Researcher: The target is a RelE/ParE family toxin from a Bacteroidia type II toxin-antitoxin system, or possibly one domain of it.

Target: MKNTCKVIWSFEAVDNLDAIINWLEKNWSEKEIKKFLLKLKNQIKIIQNQPLSFPKSQFIAARKSVLSKHLTIYYNYKEESIYILSIFDSRQALQKLIK

Starting nanobody: QVQLVESGGGLVQPRGSLRLSCAASGFFFRYTNFSWYRQAPGKEREMVSTIEGSDDSTNYSDSVKGRFTISRDNAKNTVYLHMNSLKPEDTAVYYCNADLLGFSPWGQGTQVTVSS

Structure prediction before any mutation:
């Protein structure tokens, strides 16, 4: 019997995604934004189906799932739920440091 | 937290019209798919209409085609269901649903009653 894990988004993860979408809207077409959202949806489905298959992070208490060259989803699995903790964007993290 | 709030239900005469609203908050409205469902007493919840977040493509159940129109207003973060030529069979609680990347929240519903 297929078990569908509930997905819960942290405030940080929602903020991360909003920042990524805002950046894409400035630099890319709507077609590329749709492609990104589809890729993200599919990766979340993979996590829901095999929540323990992705490696644990060395640095924080979370598992990581690489979405693309620059984007990594950090999540935890507990009590049959997936908690999306952050969507790390290596380009934006560098921008915050540089100012 | 994500919230969907339906409104606009009420009592209406047969062949009348109503506009339902679904106000969305707490997420990225523009790229989110939305659906209207309805549930009559003693029946299963059934799909009425859907609208794609990306291109506003719409679908309708056979029972409402030609009578109902789904639309969205991105500036107001609101999805609408325009219901025309209402029939007693359309009497139900109407629910808004969103497809949020692995999470599909529902509103609380709004009652539509078409008098016989």
């Amino acid at each position: 019997m297929k078990n569908t894990c509930k997905v819960i988004w942290s405030f940080e993860a929602v903020d991360n995604l909003d920042a990524i979408i805002n950046w894409l809207e400035k630099n890319w077409s709507e077609k590329e934004i749709k492609k990104f959202l589809l890729k993200l949806k599919n990766q979340i489905k993979i996590i829901q189906n095999q929540p323990l298959s992705f490696p644990k992070s060395q640095f924080i208490a979370a598992r990581k799932s690489v979405l693309s060259k620059h984007l990594t989803i950090y999540y935890n699995y507990k009590e049959e739920s997936i908690y999306i903790l952050s969507i790390f964007d290596s380009r934006q993290a560098l921008q915050k440091l540089i100012k | 937290q994500v919230q969907l709030v339906e409104s606009g239900g009420g009592l209406v005469q047969p062949r009348g019209s109503l506009r339902l609203s679904c106000a969305a908050s707490g997420f990225f409205f523009r790229y989110t798919n939305f659906s209207w469902y309805r549930q009559a007493p003693g029946k299963e919840r059934e799909m009425v209409s859907t609208i794609e977040g990306s291109d506003d493509s719409t679908n309708y159940s056979d029972s409402v085609k030609g009578r109902f129109t789904i639309s969205r207003d991105n500036a107001k973060n609101t999805v609408y269901l325009h219901m025309n030529s209402l029939k007693p069979e359309d009497t139900a609680v109407y629910y808004c649903n969103a497809d949020l990347l692995g999470f599909s929240p529902w509103g609380q519903g709004t009652q539509v009653t078409v008098s016989s």

Where is the site?

Modeller: On a helical surface and the strand beside it, mixing hydrophobic and charged residues. Numbering runs sequentially along each chain, without an antibody scheme. Every structure and binding outcome here is a prediction, with no affinity measurement behind it. Each round is compared with the baseline, the best design so far.

Researcher: Take Tyr31→Val in CDR1. The starting design has no reliable pose, so its contacts are unknown. Which binds more tightly, variant or baseline?

Modeller: The baseline, by prediction. The variant's placement is uncertain too, though losing a large ring may cost useful surface.

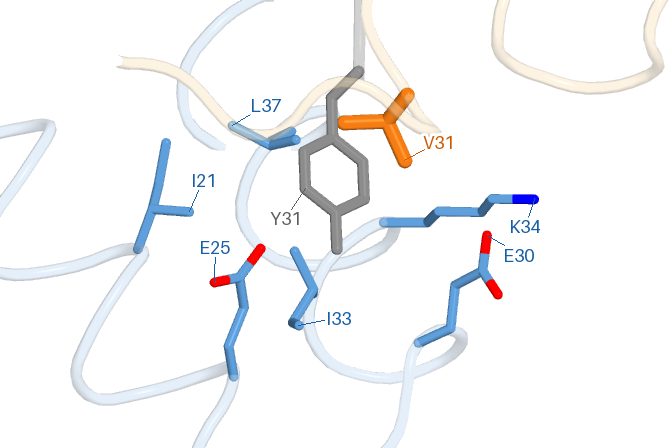
Tyr31→Val near target Ile21, Ile33 and Leu37, with the old side chain gray, the new orange and target residues blue. Throughout, dashed lines are the polar contacts of just the one model drawn; the text goes by what most predictions agree on, which may be fewer bonds.

Researcher: How would binding shift with Tyr31→Asn plus Phe103→Val in CDR3?

Modeller: It would likely weaken. Two aromatic rings go at once, and without a dependable pose neither can be blamed.

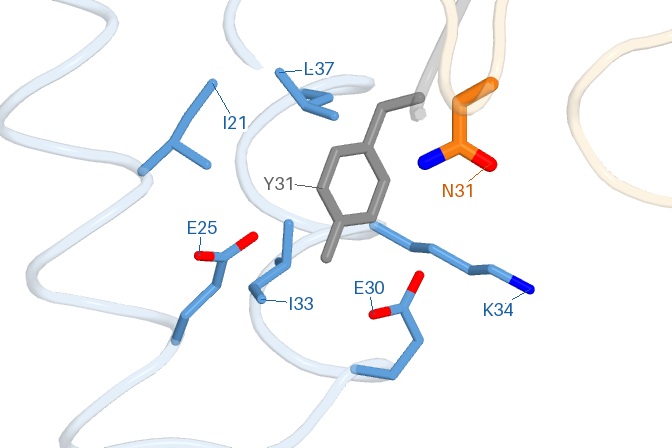
Tyr31→Asn near target Ile21, Glu25 and Leu37.

Researcher: What does Gly102→Leu in CDR3 do to the strength of the complex?

Modeller: Nothing notable is predicted. The pose remains unsettled, and the baseline keeps glycine.

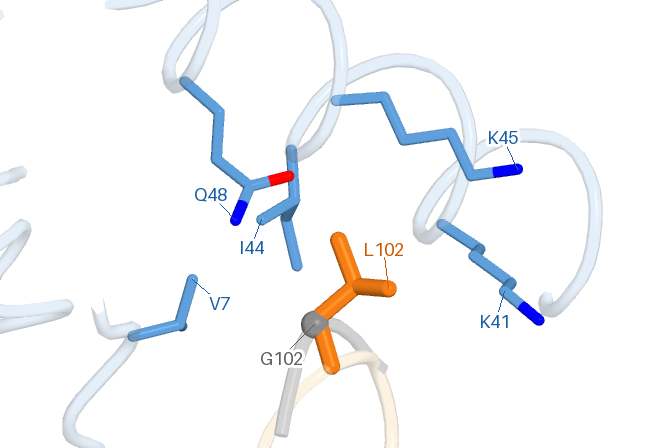
Gly102→Leu near target Val7, Lys41 and Ile44.

Researcher: Predict the consequence of Tyr31→Asn alone.

Modeller: Probably weaker engagement, again with uncertain placement. Both smaller replacements, polar and hydrophobic, fall short of tyrosine, suggesting that size matters here.

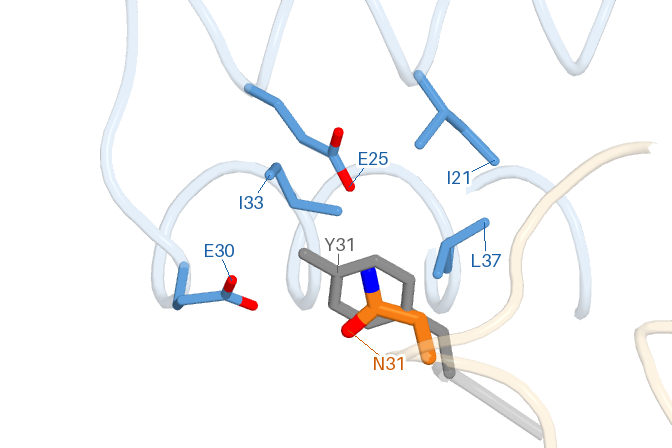
Tyr31→Asn near target Glu25, Ile33 and Leu37.

Researcher: Is a variant with Ser54→Glu in CDR2, and Leu101→Pro and Gly102→Phe in CDR3, a poorer binder?

Modeller: Yes, it is predicted to be poorer. Proline could constrain the loop, but no trustworthy pose emerges and the three effects cannot be separated.

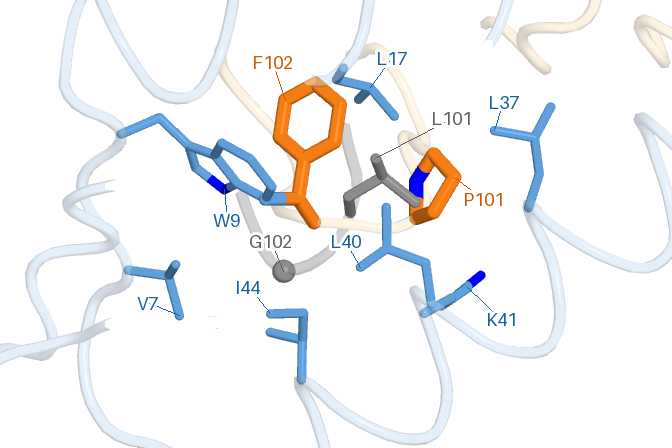
Leu101→Pro and Gly102→Phe near target Trp9, Leu40 and Ile44.

Researcher: Compare Tyr31→Trp plus Leu101→Ala with the baseline, still the starting design. Which binds more tightly?

Modeller: The variant is predicted to, and becomes the baseline. A credible pose appears: Trp31 hydrogen-bonds to the target's Glu25 and lies against its Glu30, Ile33, Lys34 and Leu37, while Ala101 meets its Leu37 and Leu40. Tryptophan's broad ring and NH donor plausibly suit this mixed patch, though either mutation could contribute.

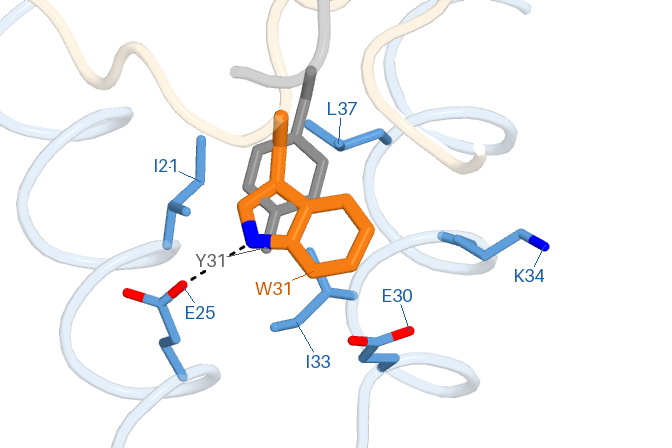
Tyr31→Trp near target Glu25, Ile33, Lys34 and Leu37.

Researcher: In CDR1, Phe28 touches the target's Asp18, Ile21, Asn22 and Glu25, with a backbone hydrogen bond to Asp18. How would binding shift with Phe28→Ile?

Modeller: It would probably strengthen, so Ile28 is kept. It retains the hydrogen bond and the packing against target Asp18 and Ile21. A compact side chain may fit more comfortably, but the contacts, being fewer, don't explain the gain.

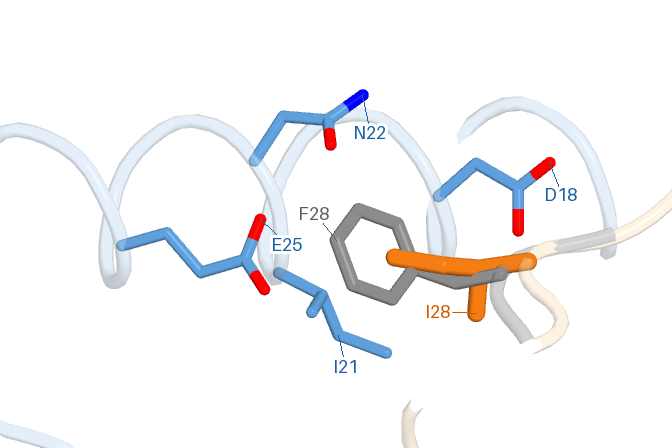
Phe28→Ile near target Asp18, Ile21 and Asn22.

Researcher: Ser54 rests on the target's Lys34, and CDR3's Leu100 on its Leu17, Ile21 and Leu37. What do Ser54→Ala and Leu100→Tyr do to the complex?

Modeller: They strengthen it in the prediction, and both carry forward. Tyr100 keeps leucine's partners and adds packing and a hydrogen bond with target Asp18, while Ala54 only grazes target Glu30 and Lys34. The binder's Asp55 gains a salt bridge to that lysine, and Trp31 now packs against target Glu25. Tyrosine's ring and hydroxyl seem suited to hydrophobic residues bordering an acid, though its effect isn't isolated.

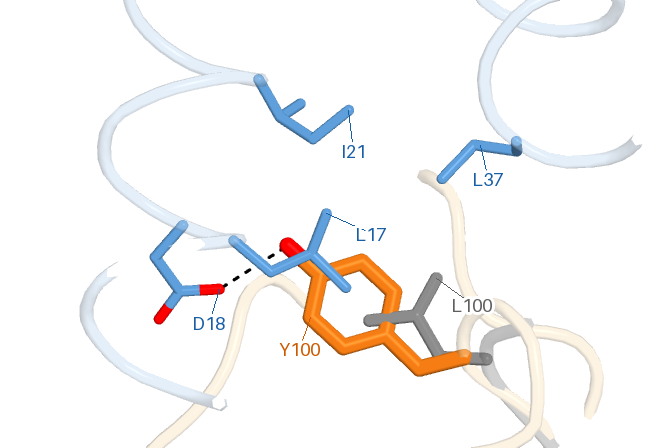
Leu100→Tyr near target Leu17, Asp18, Ile21 and Leu37.

Researcher: CDR1's Phe27 brushes the target's Val14 and Asp18, and Tyr100 holds the contacts just described. Predict the consequence of Phe27→Asn with Tyr100→Met.

Modeller: Probably much weaker engagement, and the pose becomes unreliable. Methionine lacks tyrosine's ring and hydroxyl, although losing Phe27 might also unsettle CDR1.

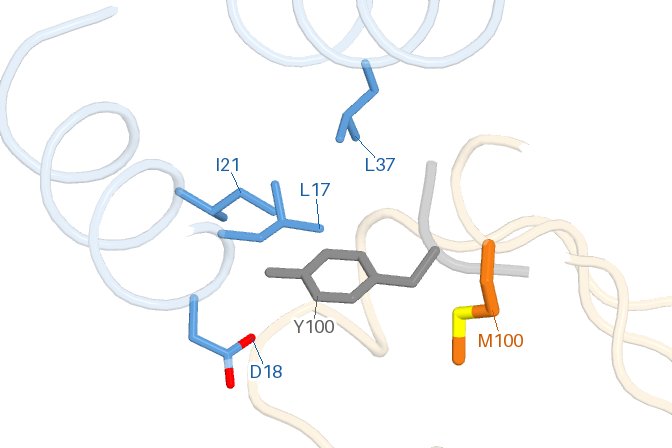
Tyr100→Met near target Leu17, Asp18 and Ile21.

Researcher: Phe103 sits against the target's Trp9 and Val14, and Tyr100 still bonds to its Asp18. Is a variant with Tyr100→Ala and Phe103→Tyr a poorer binder?

Modeller: Yes, far poorer by prediction, with no convincing placement. Alanine probably leaves a gap, and the added hydroxyl may suit hydrophobic neighbours badly; either could be responsible.

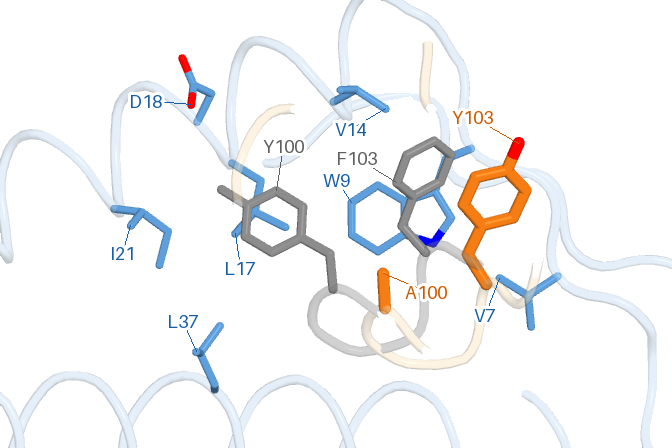
Tyr100→Ala and Phe103→Tyr near target Trp9, Val14, Leu17 and Asp18.

Researcher: Asp55 pairs with the target's Lys34, and Gly102 skims its Trp9 and Lys41. Which binds more tightly, the baseline or Asp55→Glu with Gly102→Arg?

Modeller: The baseline, by a wide predicted margin. The variant has no settled pose. Arginine may be repelled by target Lys41, or the longer glutamate may disturb the salt bridge.

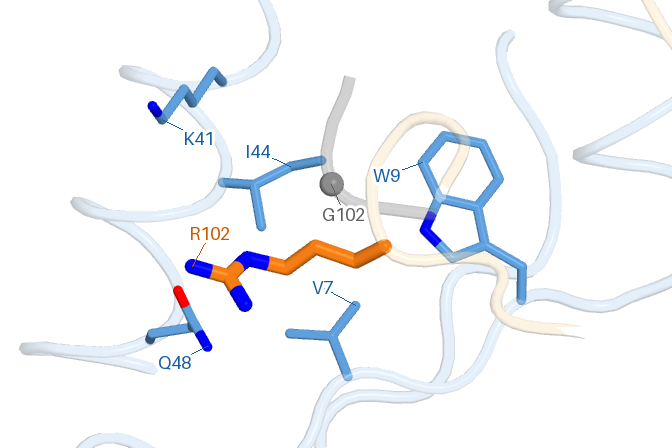
Gly102→Arg near target Trp9, Lys41 and Ile44.

Researcher: How would binding shift with Thr32→Ser in CDR1, and Gly102→Phe and Ser104→Arg in CDR3? Thr32 and Ser104 make no lasting target contact, and Gly102 hardly any.

Modeller: It would probably strengthen greatly, and all three join the baseline. Ser32 and Arg104 make no lasting contact either, but Phe102 nestles against the target's Val7, Lys41, Ile44 and Lys45. Ala101 gains a backbone hydrogen bond to target Trp9, Tyr100 reaches target Val14, and Phe103 reaches target Phe11. The binder loses Trp31's packing against target Glu25, and the salt bridges from Asp55 and Asp99 to target Lys34 and Lys41.

The ring plausibly covers hydrophobic surface, including the lysines' carbon chains, that glycine left bare. Still, it isn't isolated, and it appeared earlier in a losing combination with Pro101, so context probably matters.

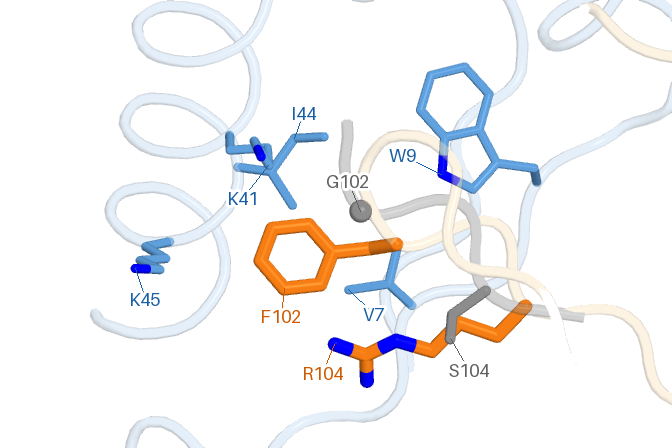
Gly102→Phe and Ser104→Arg, with target Val7, Lys41, Ile44 and Lys45.

Researcher: CDR1's Gly26 lightly touches the target's Val14 and Asp18, and Ile28 its Asp18 and Ile21 more fully. Tyr100 lies on target Val14, Leu17 and Asp18, bonding to that aspartate's side chain and backbone. What do Gly26→Lys, Ile28→Val and Tyr100→Gln do to the complex?

Modeller: They weaken it sharply in the prediction, leaving the pose doubtful. Glutamine can hydrogen-bond but offers no aromatic face, which may matter, as may either CDR1 mutation.

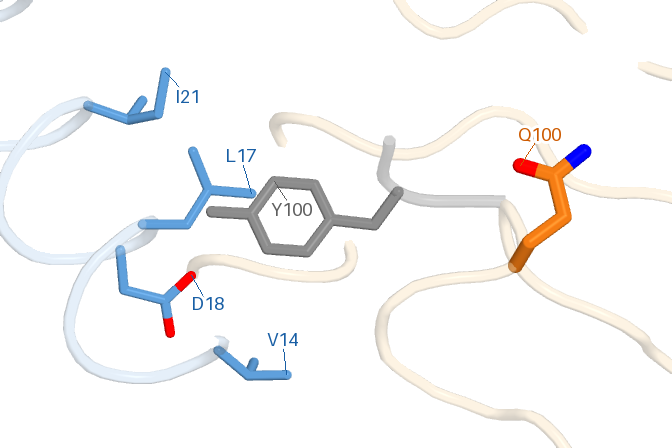
Tyr100→Gln laid onto the baseline's pose, near target Val14, Leu17 and Asp18.

Researcher: Predict the consequence of Gly26→Glu alone, at that lightly touching position.

Modeller: Probably much weaker engagement, with no dependable pose. Such faint contacts don't explain it. The loop may need glycine's backbone freedom, which would also fit the result with lysine.

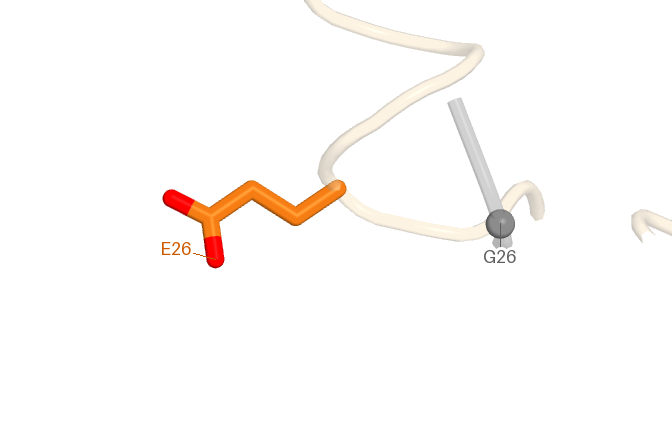
Gly26→Glu laid onto the baseline's pose, with no target residue close enough to draw.

Researcher: Trp31 lies against the target's Ile21, Glu30, Ile33, Lys34 and Leu37, and hydrogen-bonds to its Glu25. Is Trp31→Tyr a poorer binder?

Modeller: Yes, it is expected to be far poorer. Tyr31 retains only target Ile21, Ile33 and Leu37. The binder's Val2 also leaves target Phe11, while Tyr100 loses target Val14 and its bond to the Asp18 backbone. This single reversal isolates tryptophan's value, which likely comes from its larger ring and hydrogen bond steadying the whole interface.

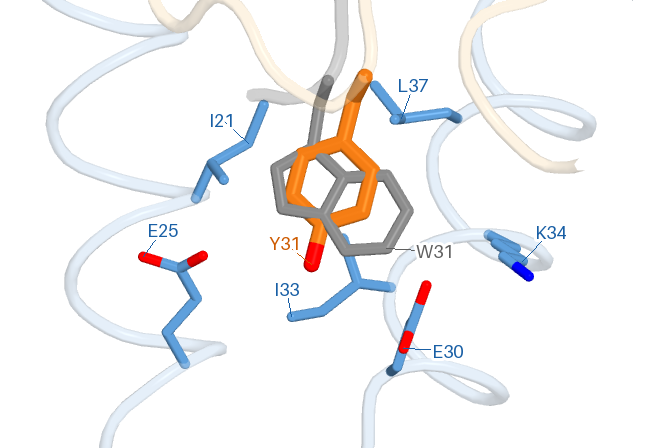
Trp31→Tyr near target Ile21, Glu25, Ile33 and Leu37.

Researcher: Tyr100 holds the target's Val14, Leu17 and Asp18, and Phe103 its Trp9, Phe11 and Val14. Which binds more tightly, the baseline or Tyr100→Asp with Phe103→Ile?

Modeller: The baseline is predicted to, by far, and the variant cannot be placed reliably. Two rings disappear, and the new negative charge may repel target Asp18.

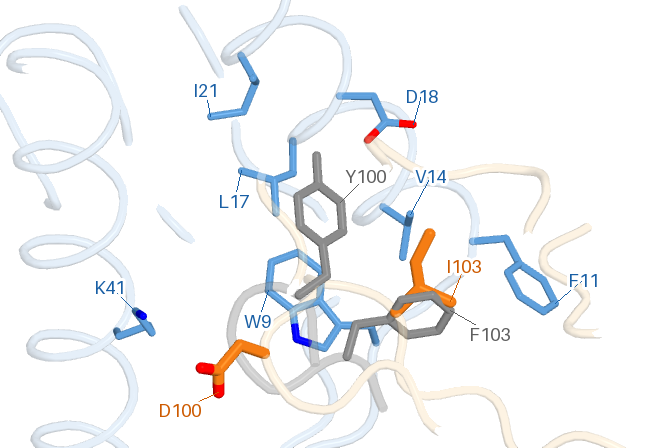
Tyr100→Asp and Phe103→Ile laid onto the baseline's pose, near target Trp9, Phe11, Val14 and Asp18.

Researcher: Which design is best overall?

Modeller: The one carrying Ile28, Trp31, Ser32, Ala54, Tyr100, Ala101, Phe102 and Arg104. It has a confidently modelled interface and is predicted to bind far better than the start.

Best design: QVQLVESGGGLVQPRGSLRLSCAASGFIFRWSNFSWYRQAPGKEREMVSTIEGADDSTNYSDSVKGRFTISRDNAKNTVYLHMNSLKPEDTAVYYCNADYAFFRPWGQGTQVTVSS

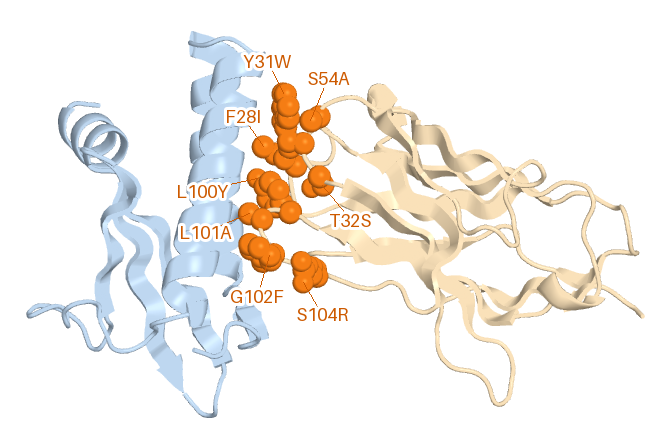
The whole final complex, with the target pale blue, the binder pale orange and side chains differing from the start as orange spheres.

Researcher: What does this target want from a binder?

Modeller: The predictions favor aromatic packing with well-placed hydrogen bonds. In CDR1, they favor tryptophan at 31, covering target Ile21, Ile33 and Leu37 and bonding to its Glu25, and compact isoleucine at 28 beside target Asp18. In CDR3, they favor tyrosine at 100 bonding to that aspartate, small alanine at 101 by target Trp9 and Leu40, and phenylalanines at 102 and 103 on the target's Val7/Ile44 and Trp9/Phe11/Val14 patches. The CDR3 preferences are less certain, since they come mostly from combined mutations. The binder's Val2, Arg30 and Ala54 add contacts with target Phe11, Glu30 and Lys34 respectively, the arginine through a salt bridge.

The predictions argue against shrinking residue 31 or putting a charge in place of Gly26 and, more tentatively, against replacing Tyr100 or Phe103, or placing proline at 101 or arginine at 102.